The target is a TerB family tellurite resistance protein from a Saprospiraceae bacterium. Its binding site is mostly helical, with aromatic and aliphatic side chains bordered by polar groups and an acidic loop that carries a methionine.

Target sequence: MSELKYSYNEFLGLLLIYIAHVDMEFTEDEREMIKNKIGQNALEKVLADFENMSDFQAFQAILSYKGVYYPTTEQKEEIMTDIKKLFLSDHDFSTLEKETYHFLLNMM

The starting design is a 76-residue minibinder that meets this site with two helices.

Starting sequence: EEEESRRRIRELKEEVKEILVEILTILTEYIDRIKEYSKDNGFSEEVVEELAMIVAKPFFELMGELRRRFRRKASQ

Folding the sequences together gives this model.
Amino acid sequence: MSELKYSYNEFLGLLLIYIAHVDMEFTEDEREMIKNKIGQNALEKVLADFENMSDFQAFQAILSYKGVYYPTTEQKEEIMTDIKKLFLSDHDFSTLEKETYHFLLNMM
Amino acid sequence: EEEESRRRIRELKEEVKEILVEILTILTEYIDRIKEYSKDNGFSEEVVEELAMIVAKPFFELMGELRRRFRRKASQ
């Protein structure tokens, strides 16, 4: 394991899981979508970790990876565009999920 | 009765989601204003990020509390 706790796929999983949980329902469709993107092992690890995080801790963890995974605006926008496409292709983006996505994009 | 209580909880959950959307929209606009003011007045990005986190923290604590209550079906 690297000095960082999360690999890129695990970091991506944290973003996806965070957004999927904001409307207070984590559906089987969302779980399957994330599994297909990052793999079962990464999904299970990040979900277990997320269950032990506050929402604020999860948010801080996302921001902490800026220097490693999205240090430039272009890299941030690539990651967030991929996330948006994934949600739109596999299920509807709820209004709260969309607003959370935009908030994260603004803060990251 | 039990059916009416479950319907009221579902209705409350949907109203709470709408309120959270409104708060998040306002919070996003407020953070944009902080960034613009800081750019115009030369505040560092570290200061801007710290202020944004202070403003956002109560909202995330509220979201976590609401998710926990609705996930447990706190009607019991």

All structures here are modeled, so every effect on binding is a prediction rather than a measurement. Each trial mutates the template, meaning the best design so far, and is compared with it.

## Trial 1: M53R

Binder Met53, on helix 2, rests against target Phe56, Phe59 and Leu63. With arginine there, the design scores level with the template, which stays. Arg53 keeps the last two contacts, so its long aliphatic stem may partly stand in for methionine.

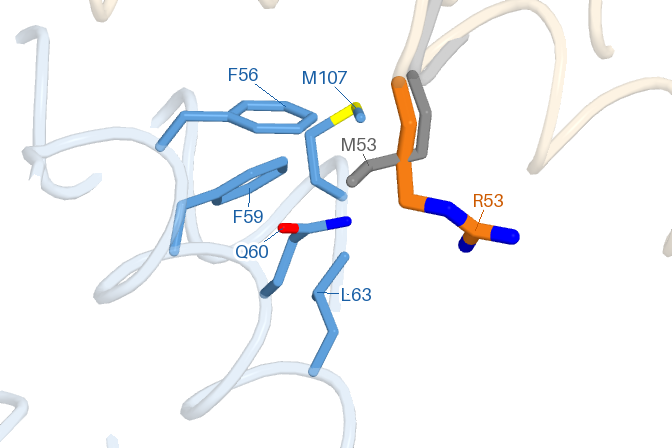
M53R near target Phe56, Phe59, Gln60, Leu63 and Met107, with the old side chain gray, the new one orange and target residues blue. Each close-up shows one of several predicted models, with close polar atoms joined by dashes; only those that persist from model to model count as bonds in the text.

## Trial 2: A52M

Binder Ala52, on helix 2, touches target Met107. Methionine is predicted to leave binding about the same and is not kept. The longer side chain still reaches only that residue, apparently finding nothing more to grip.

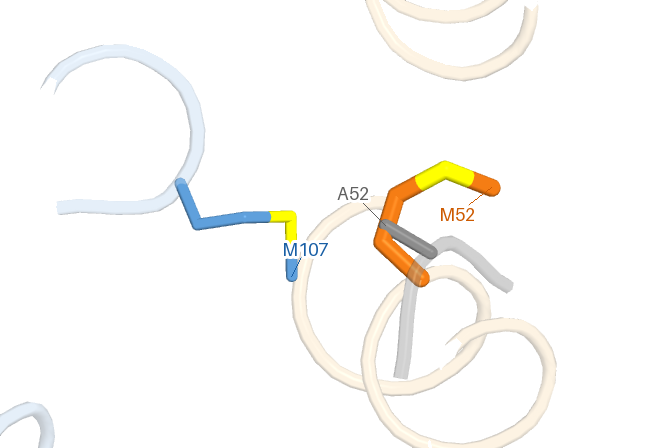
A52M beside target Met107.

## Trial 3: A52G

This mutation removes the alanine methyl group that meets target Met107. The result is again on par with the template, and alanine stays. Gly52 only grazes its partner, and binder Arg71 loses its salt bridge to target Glu51, suggesting that neither contact is essential.

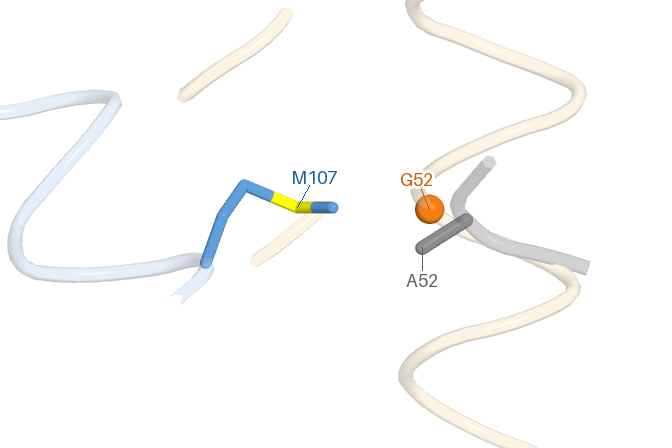
A52G beside target Met107.

## Trial 4: K57F

On helix 2, binder Lys57 lies against target Phe56. Phenylalanine makes no clear difference to predicted binding and is set aside. It meets the same ring, while binder Phe60 loses target Tyr18 and the Arg71 salt bridge disappears. The lysine stem may already supply the useful packing.

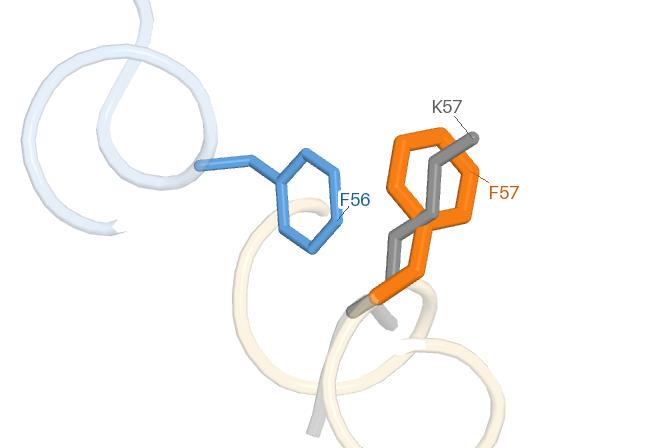
K57F beside target Phe56.

## Trial 5: L24M/A56M

Binder Leu24, on helix 1, contacts target Glu99, Thr100 and Phe103, and binder Ala56 meets that same phenylalanine from helix 2. The double mutant is predicted to bind worse and is dropped.

Both methionines keep these partners, but binder Thr25 loses its hydrogen bond to target Glu99, and binder Leu27 loses target Phe103. Crowding around the ring is plausible, though either mutation could be responsible.

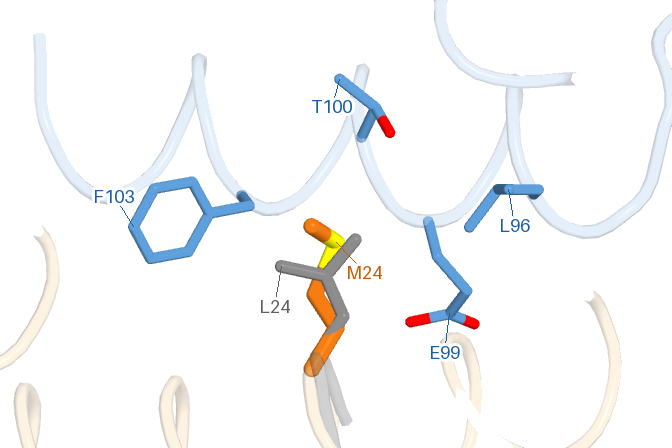
L24M among target Leu96, Glu99, Thr100 and Phe103.

## Trial 6: L20V/L24T

On helix 1, binder Leu20 touches target Leu96, while binder Leu24 spans target Glu99, Thr100 and Phe103. The pair scores below the template, so both leucines stay. Val20 keeps its partner, but Thr24 reaches only the glutamate. Lost hydrophobic coverage at position 24 is a likely cause, although neither mutation is tested alone.

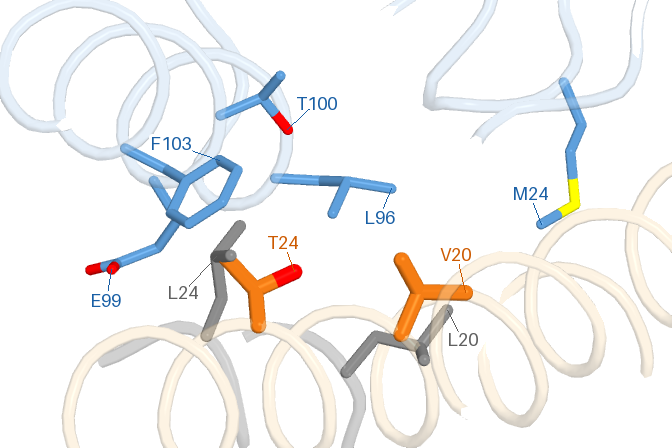
L20V/L24T with target Met24, Leu96, Glu99, Thr100 and Phe103.

## Trial 7: R10K

Binder Arg10, on helix 1, has no lasting contact with the target. Lysine scores about the same and is not adopted. It makes no steady contact either, and keeping the charge outside the interface probably disturbs little.

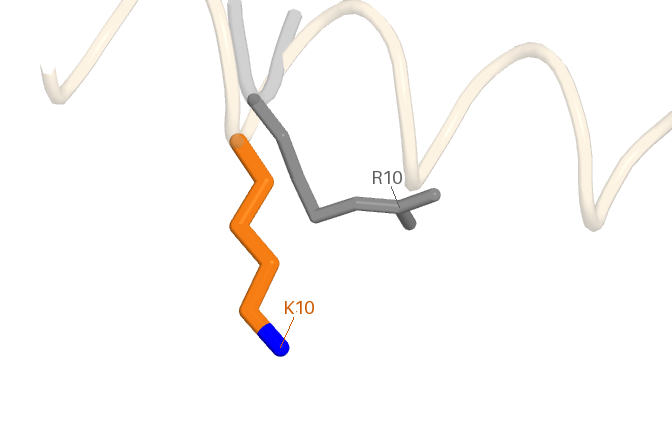
R10K, with no target residue near enough to draw.

## Trial 8: K35Q

Binder Lys35, on helix 1, hydrogen-bonds to the backbone and side chain of target Asn106. Predicted binding is essentially unchanged with glutamine, and the template stands. Gln35 merely brushes the asparagine, and the binder's Arg71 salt bridge is also lost. The hydrogen bonds may be worth little because water competes for them.

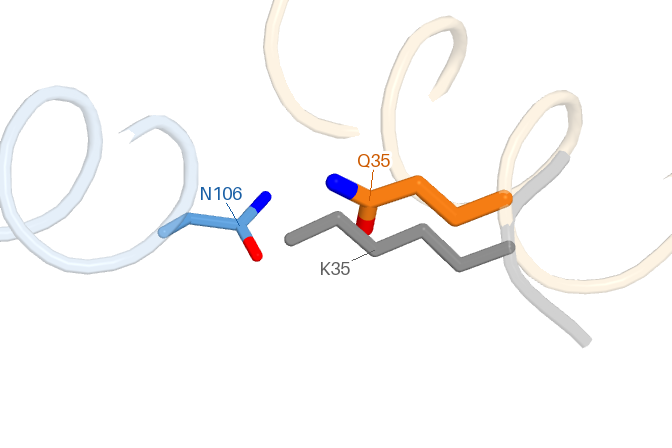
K35Q beside target Asn106.

## Trial 9: V21L

Binder Val21, on helix 1, sits against target Thr95 and Leu96. Leucine is predicted to boost binding greatly, and this design becomes the template.

Leu21 keeps both partners and extends to target Glu99. Elsewhere, binder Val16 gains target Met24, and binder Arg67 packs against target Val22 and hydrogen-bonds to its backbone. Binder Lys17 and Thr25 each give up a hydrogen bond, and binder Phe60 loses target Tyr18. The longer side chain probably fills this patch better and lets the helices settle differently. Leucine also favors helices more than valine does.

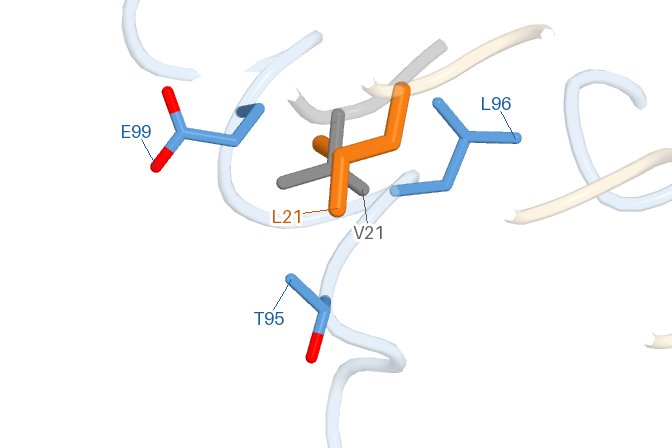
V21L with target Thr95, Leu96 and Glu99.

## Trial 10: V48N

Binder Val48, on helix 2, makes no steady target contact. The asparagine variant scores above the template and replaces it, carrying V21L along. Asn48 has no steady partner either, so the contacts do not explain the gain.

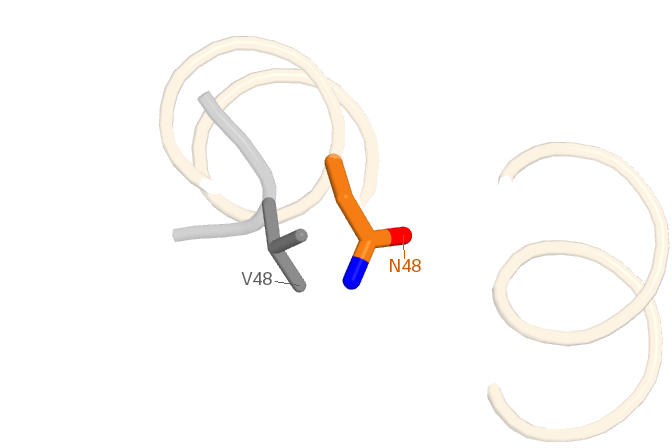
V48N, with no target residue near enough to draw.

## Trial 11: F70Y

Binder Phe70, late in helix 2, leans on target Met24. Tyrosine scores alongside the template and is not retained. Its ring holds the same methionine, which binder Leu20 now also touches, while binder Lys17 loses a salt bridge to target Glu25. The added hydroxyl appears to contribute little.

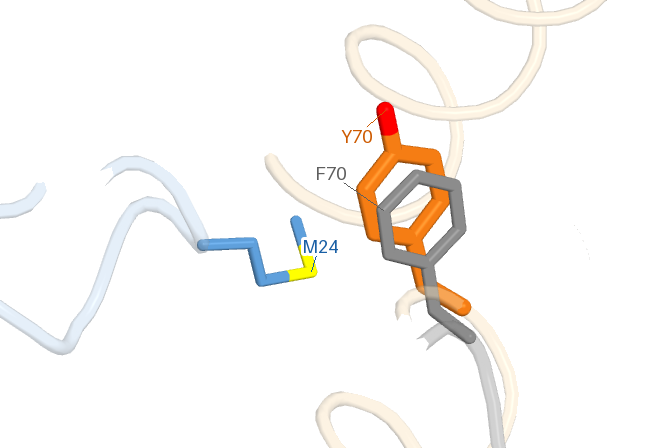
F70Y beside target Met24.

## Trial 12: K13R/F60L

Binder Lys13, on helix 1, touches target Met24 and Glu25 and hydrogen-bonds to the methionine's backbone. Binder Phe60, on helix 2, contacts target Asp55, Phe56, Phe59 and Phe103. Together the mutations leave predicted binding about where it was, and the template stays.

Arg13 trades its methionine contacts for a salt bridge to target Glu25, while binder Lys17 loses its own. Leu60 keeps all three phenylalanines but not the aspartate. The mutations may each be neutral, or they may offset one another.

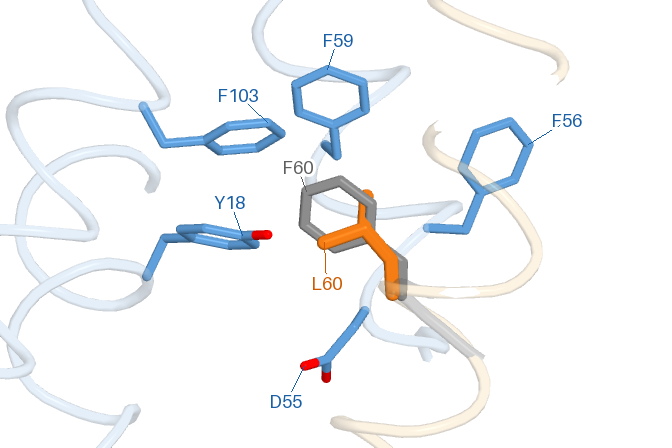
F60L among target Tyr18, Asp55, Phe56, Phe59 and Phe103.

## Trial 13: R10K/G64Q

Binder Arg10 has no steady target partner, and binder Gly64, on helix 2, scarcely reaches target Asp55. This combination roughly ties with the template and is not kept. Lys10 stays clear of the target, while Gln64 packs against target Ser54 and Asp55 and hydrogen-bonds to the aspartate's backbone. Added contacts evidently do not guarantee a gain.

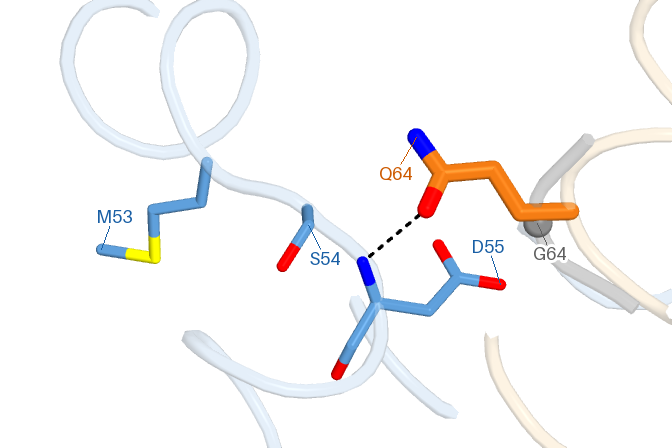
G64Q with target Met53, Ser54 and Asp55.

## Trial 14: F60L/G64Q

Binder Phe60 faces target Asp55 and three target phenylalanines, and Gly64, one turn along, skims the same aspartate. The double mutant is predicted to bind better, so both mutations join the template.

Leu60 keeps the aromatic contacts, and Gln64 again engages target Ser54 and Asp55, backbone hydrogen bond included. Binder Arg67 shifts its hydrogen bond from target Val22 to His21, and binder Ala52 regains target Met107. Neither mutation helped in its earlier pairing, so they may cooperate, with the smaller leucine letting glutamine sit more favorably against the aspartate.

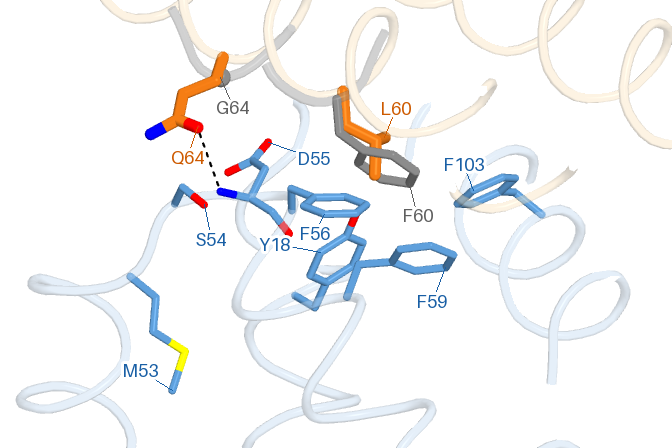
F60L/G64Q with target Tyr18, Met53, Ser54, Asp55, Phe56, Phe59 and Phe103.

## Trial 15: F70Y

Binder Phe70 still touches target Met24 in the updated template. Tyrosine again has no clear predicted effect, and phenylalanine stays. The contact persists, supporting the idea that either ring serves.

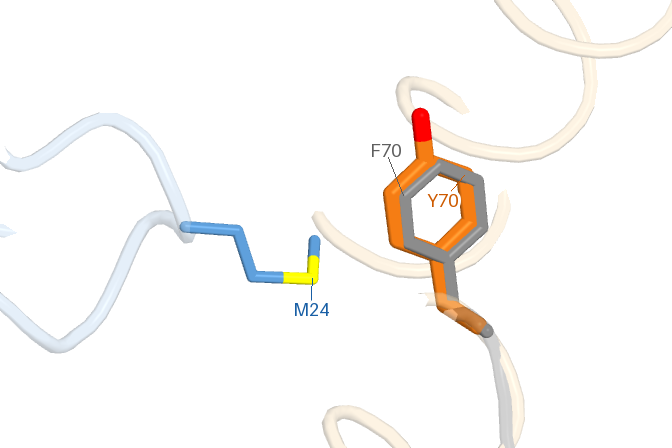
F70Y beside target Met24.

## Trial 16: R71Y

Binder Arg71, near the end of helix 2, now makes only glancing contact with target His21 and Met24. Tyrosine is predicted to diminish binding and is rejected. Tyr71 settles on the methionine while binder Phe70 loses it, so the new ring may displace a more useful one. Removing a positive charge near an acidic surface could also matter.

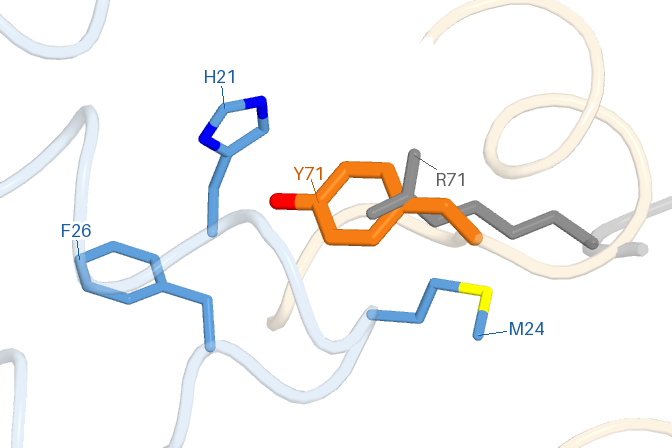
R71Y near target His21, Met24 and Phe26, with the old binder laid onto the new pose.

## Trial 17: K17L

Binder Lys17, on helix 1, touches target Asp23, Met24 and Leu96 and forms a salt bridge with target Glu25. Leucine scores even with the template and is not adopted. It keeps only the first two contacts, and binder Lys13 loses its backbone hydrogen bond. However, binder Glu14 no longer sits close to target Glu25, and less repulsion may balance the losses.

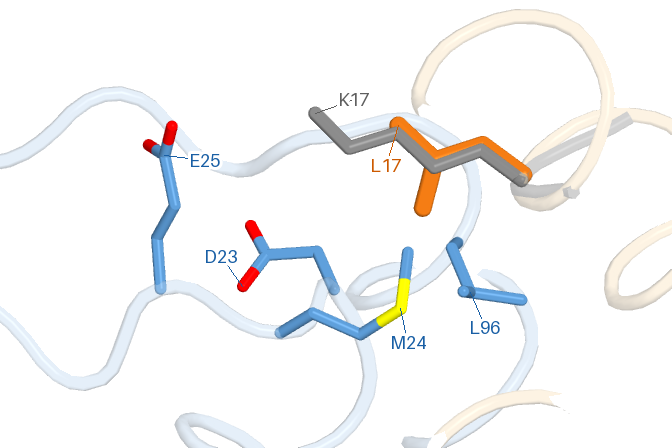
K17L with target Asp23, Met24, Glu25 and Leu96.

## Trial 18: D32N

Binder Asp32, on helix 1, hydrogen-bonds to target Asn106. Predicted binding holds steady with asparagine, leaving the template in place. The bond survives, so it probably does not need a charge.

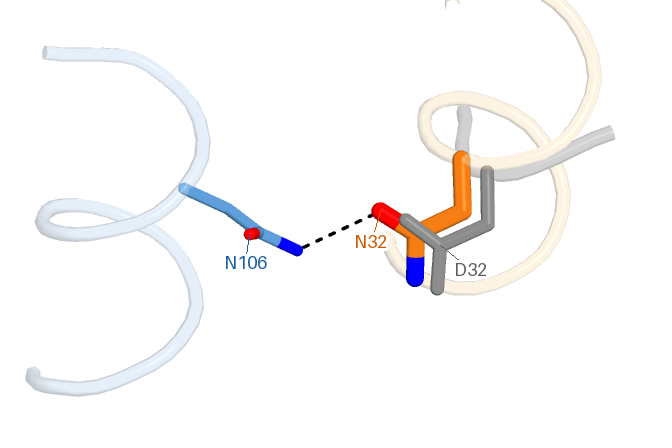
D32N beside target Asn106.

## Trial 19: K13H/L20I

Binder Lys13 contacts target Met24 and Glu25, bonding to the methionine's backbone, and binder Leu20 rests on target Leu96. This variant scores below the template and is discarded.

Ile20 keeps its partner, but His13 retains only packing against the methionine. Binder Lys17 loses its salt bridge, and binder Arg67 its bond to target His21. A looser hold on the acidic loop may be responsible, though isoleucine's different branching cannot be excluded.

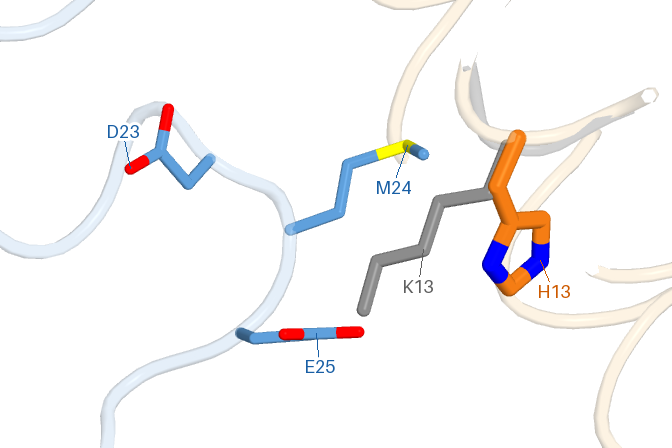
K13H with target Asp23, Met24 and Glu25.

## The resulting design

The best design carries V21L/V48N/F60L/G64Q. It scores far above the start, and its interface is modeled with confidence.

Final sequence: EEEESRRRIRELKEEVKEILLEILTILTEYIDRIKEYSKDNGFSEEVNEELAMIVAKPFLELMQELRRRFRRKASQ

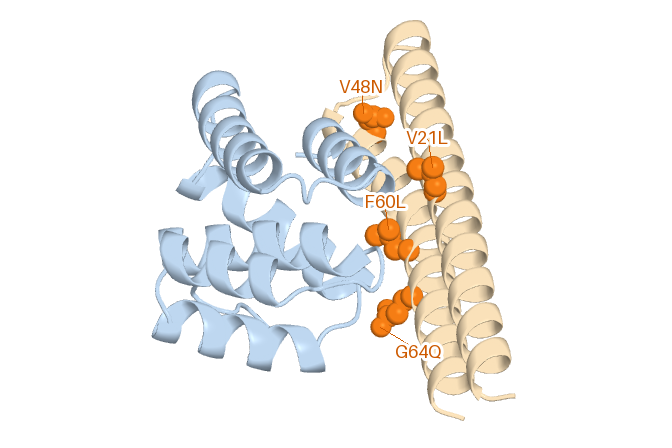
The final complex, with the target pale blue, the binder pale orange and the V21L/V48N/F60L/G64Q side chains as orange spheres.

## What this target wants

On binder helix 1, the predictions favor leucines at 20, 21, 24 and 27, covering the target helix from Thr95 to Phe103. Leucine at 21 has the strongest evidence. On helix 2, they favor leucine at 60 against the target's phenylalanines, paired with glutamine at 64 to reach the backbone of target Asp55. Asparagine at binder position 48 is also favored, for no evident reason.

Around this core, binder Lys13, Lys17 and Arg67 bring positive charge to the target's acidic patches, and an aromatic ring at 70 covers target Met24. Binder positions 17, 32, 35, 52, 53 and 57 tolerate the substitutions tried without gaining from them.

The predictions disfavor methionines at binder positions 24 and 56 together, smaller side chains at 20 and 24 together, histidine at 13 combined with isoleucine at 20, and tyrosine at 71.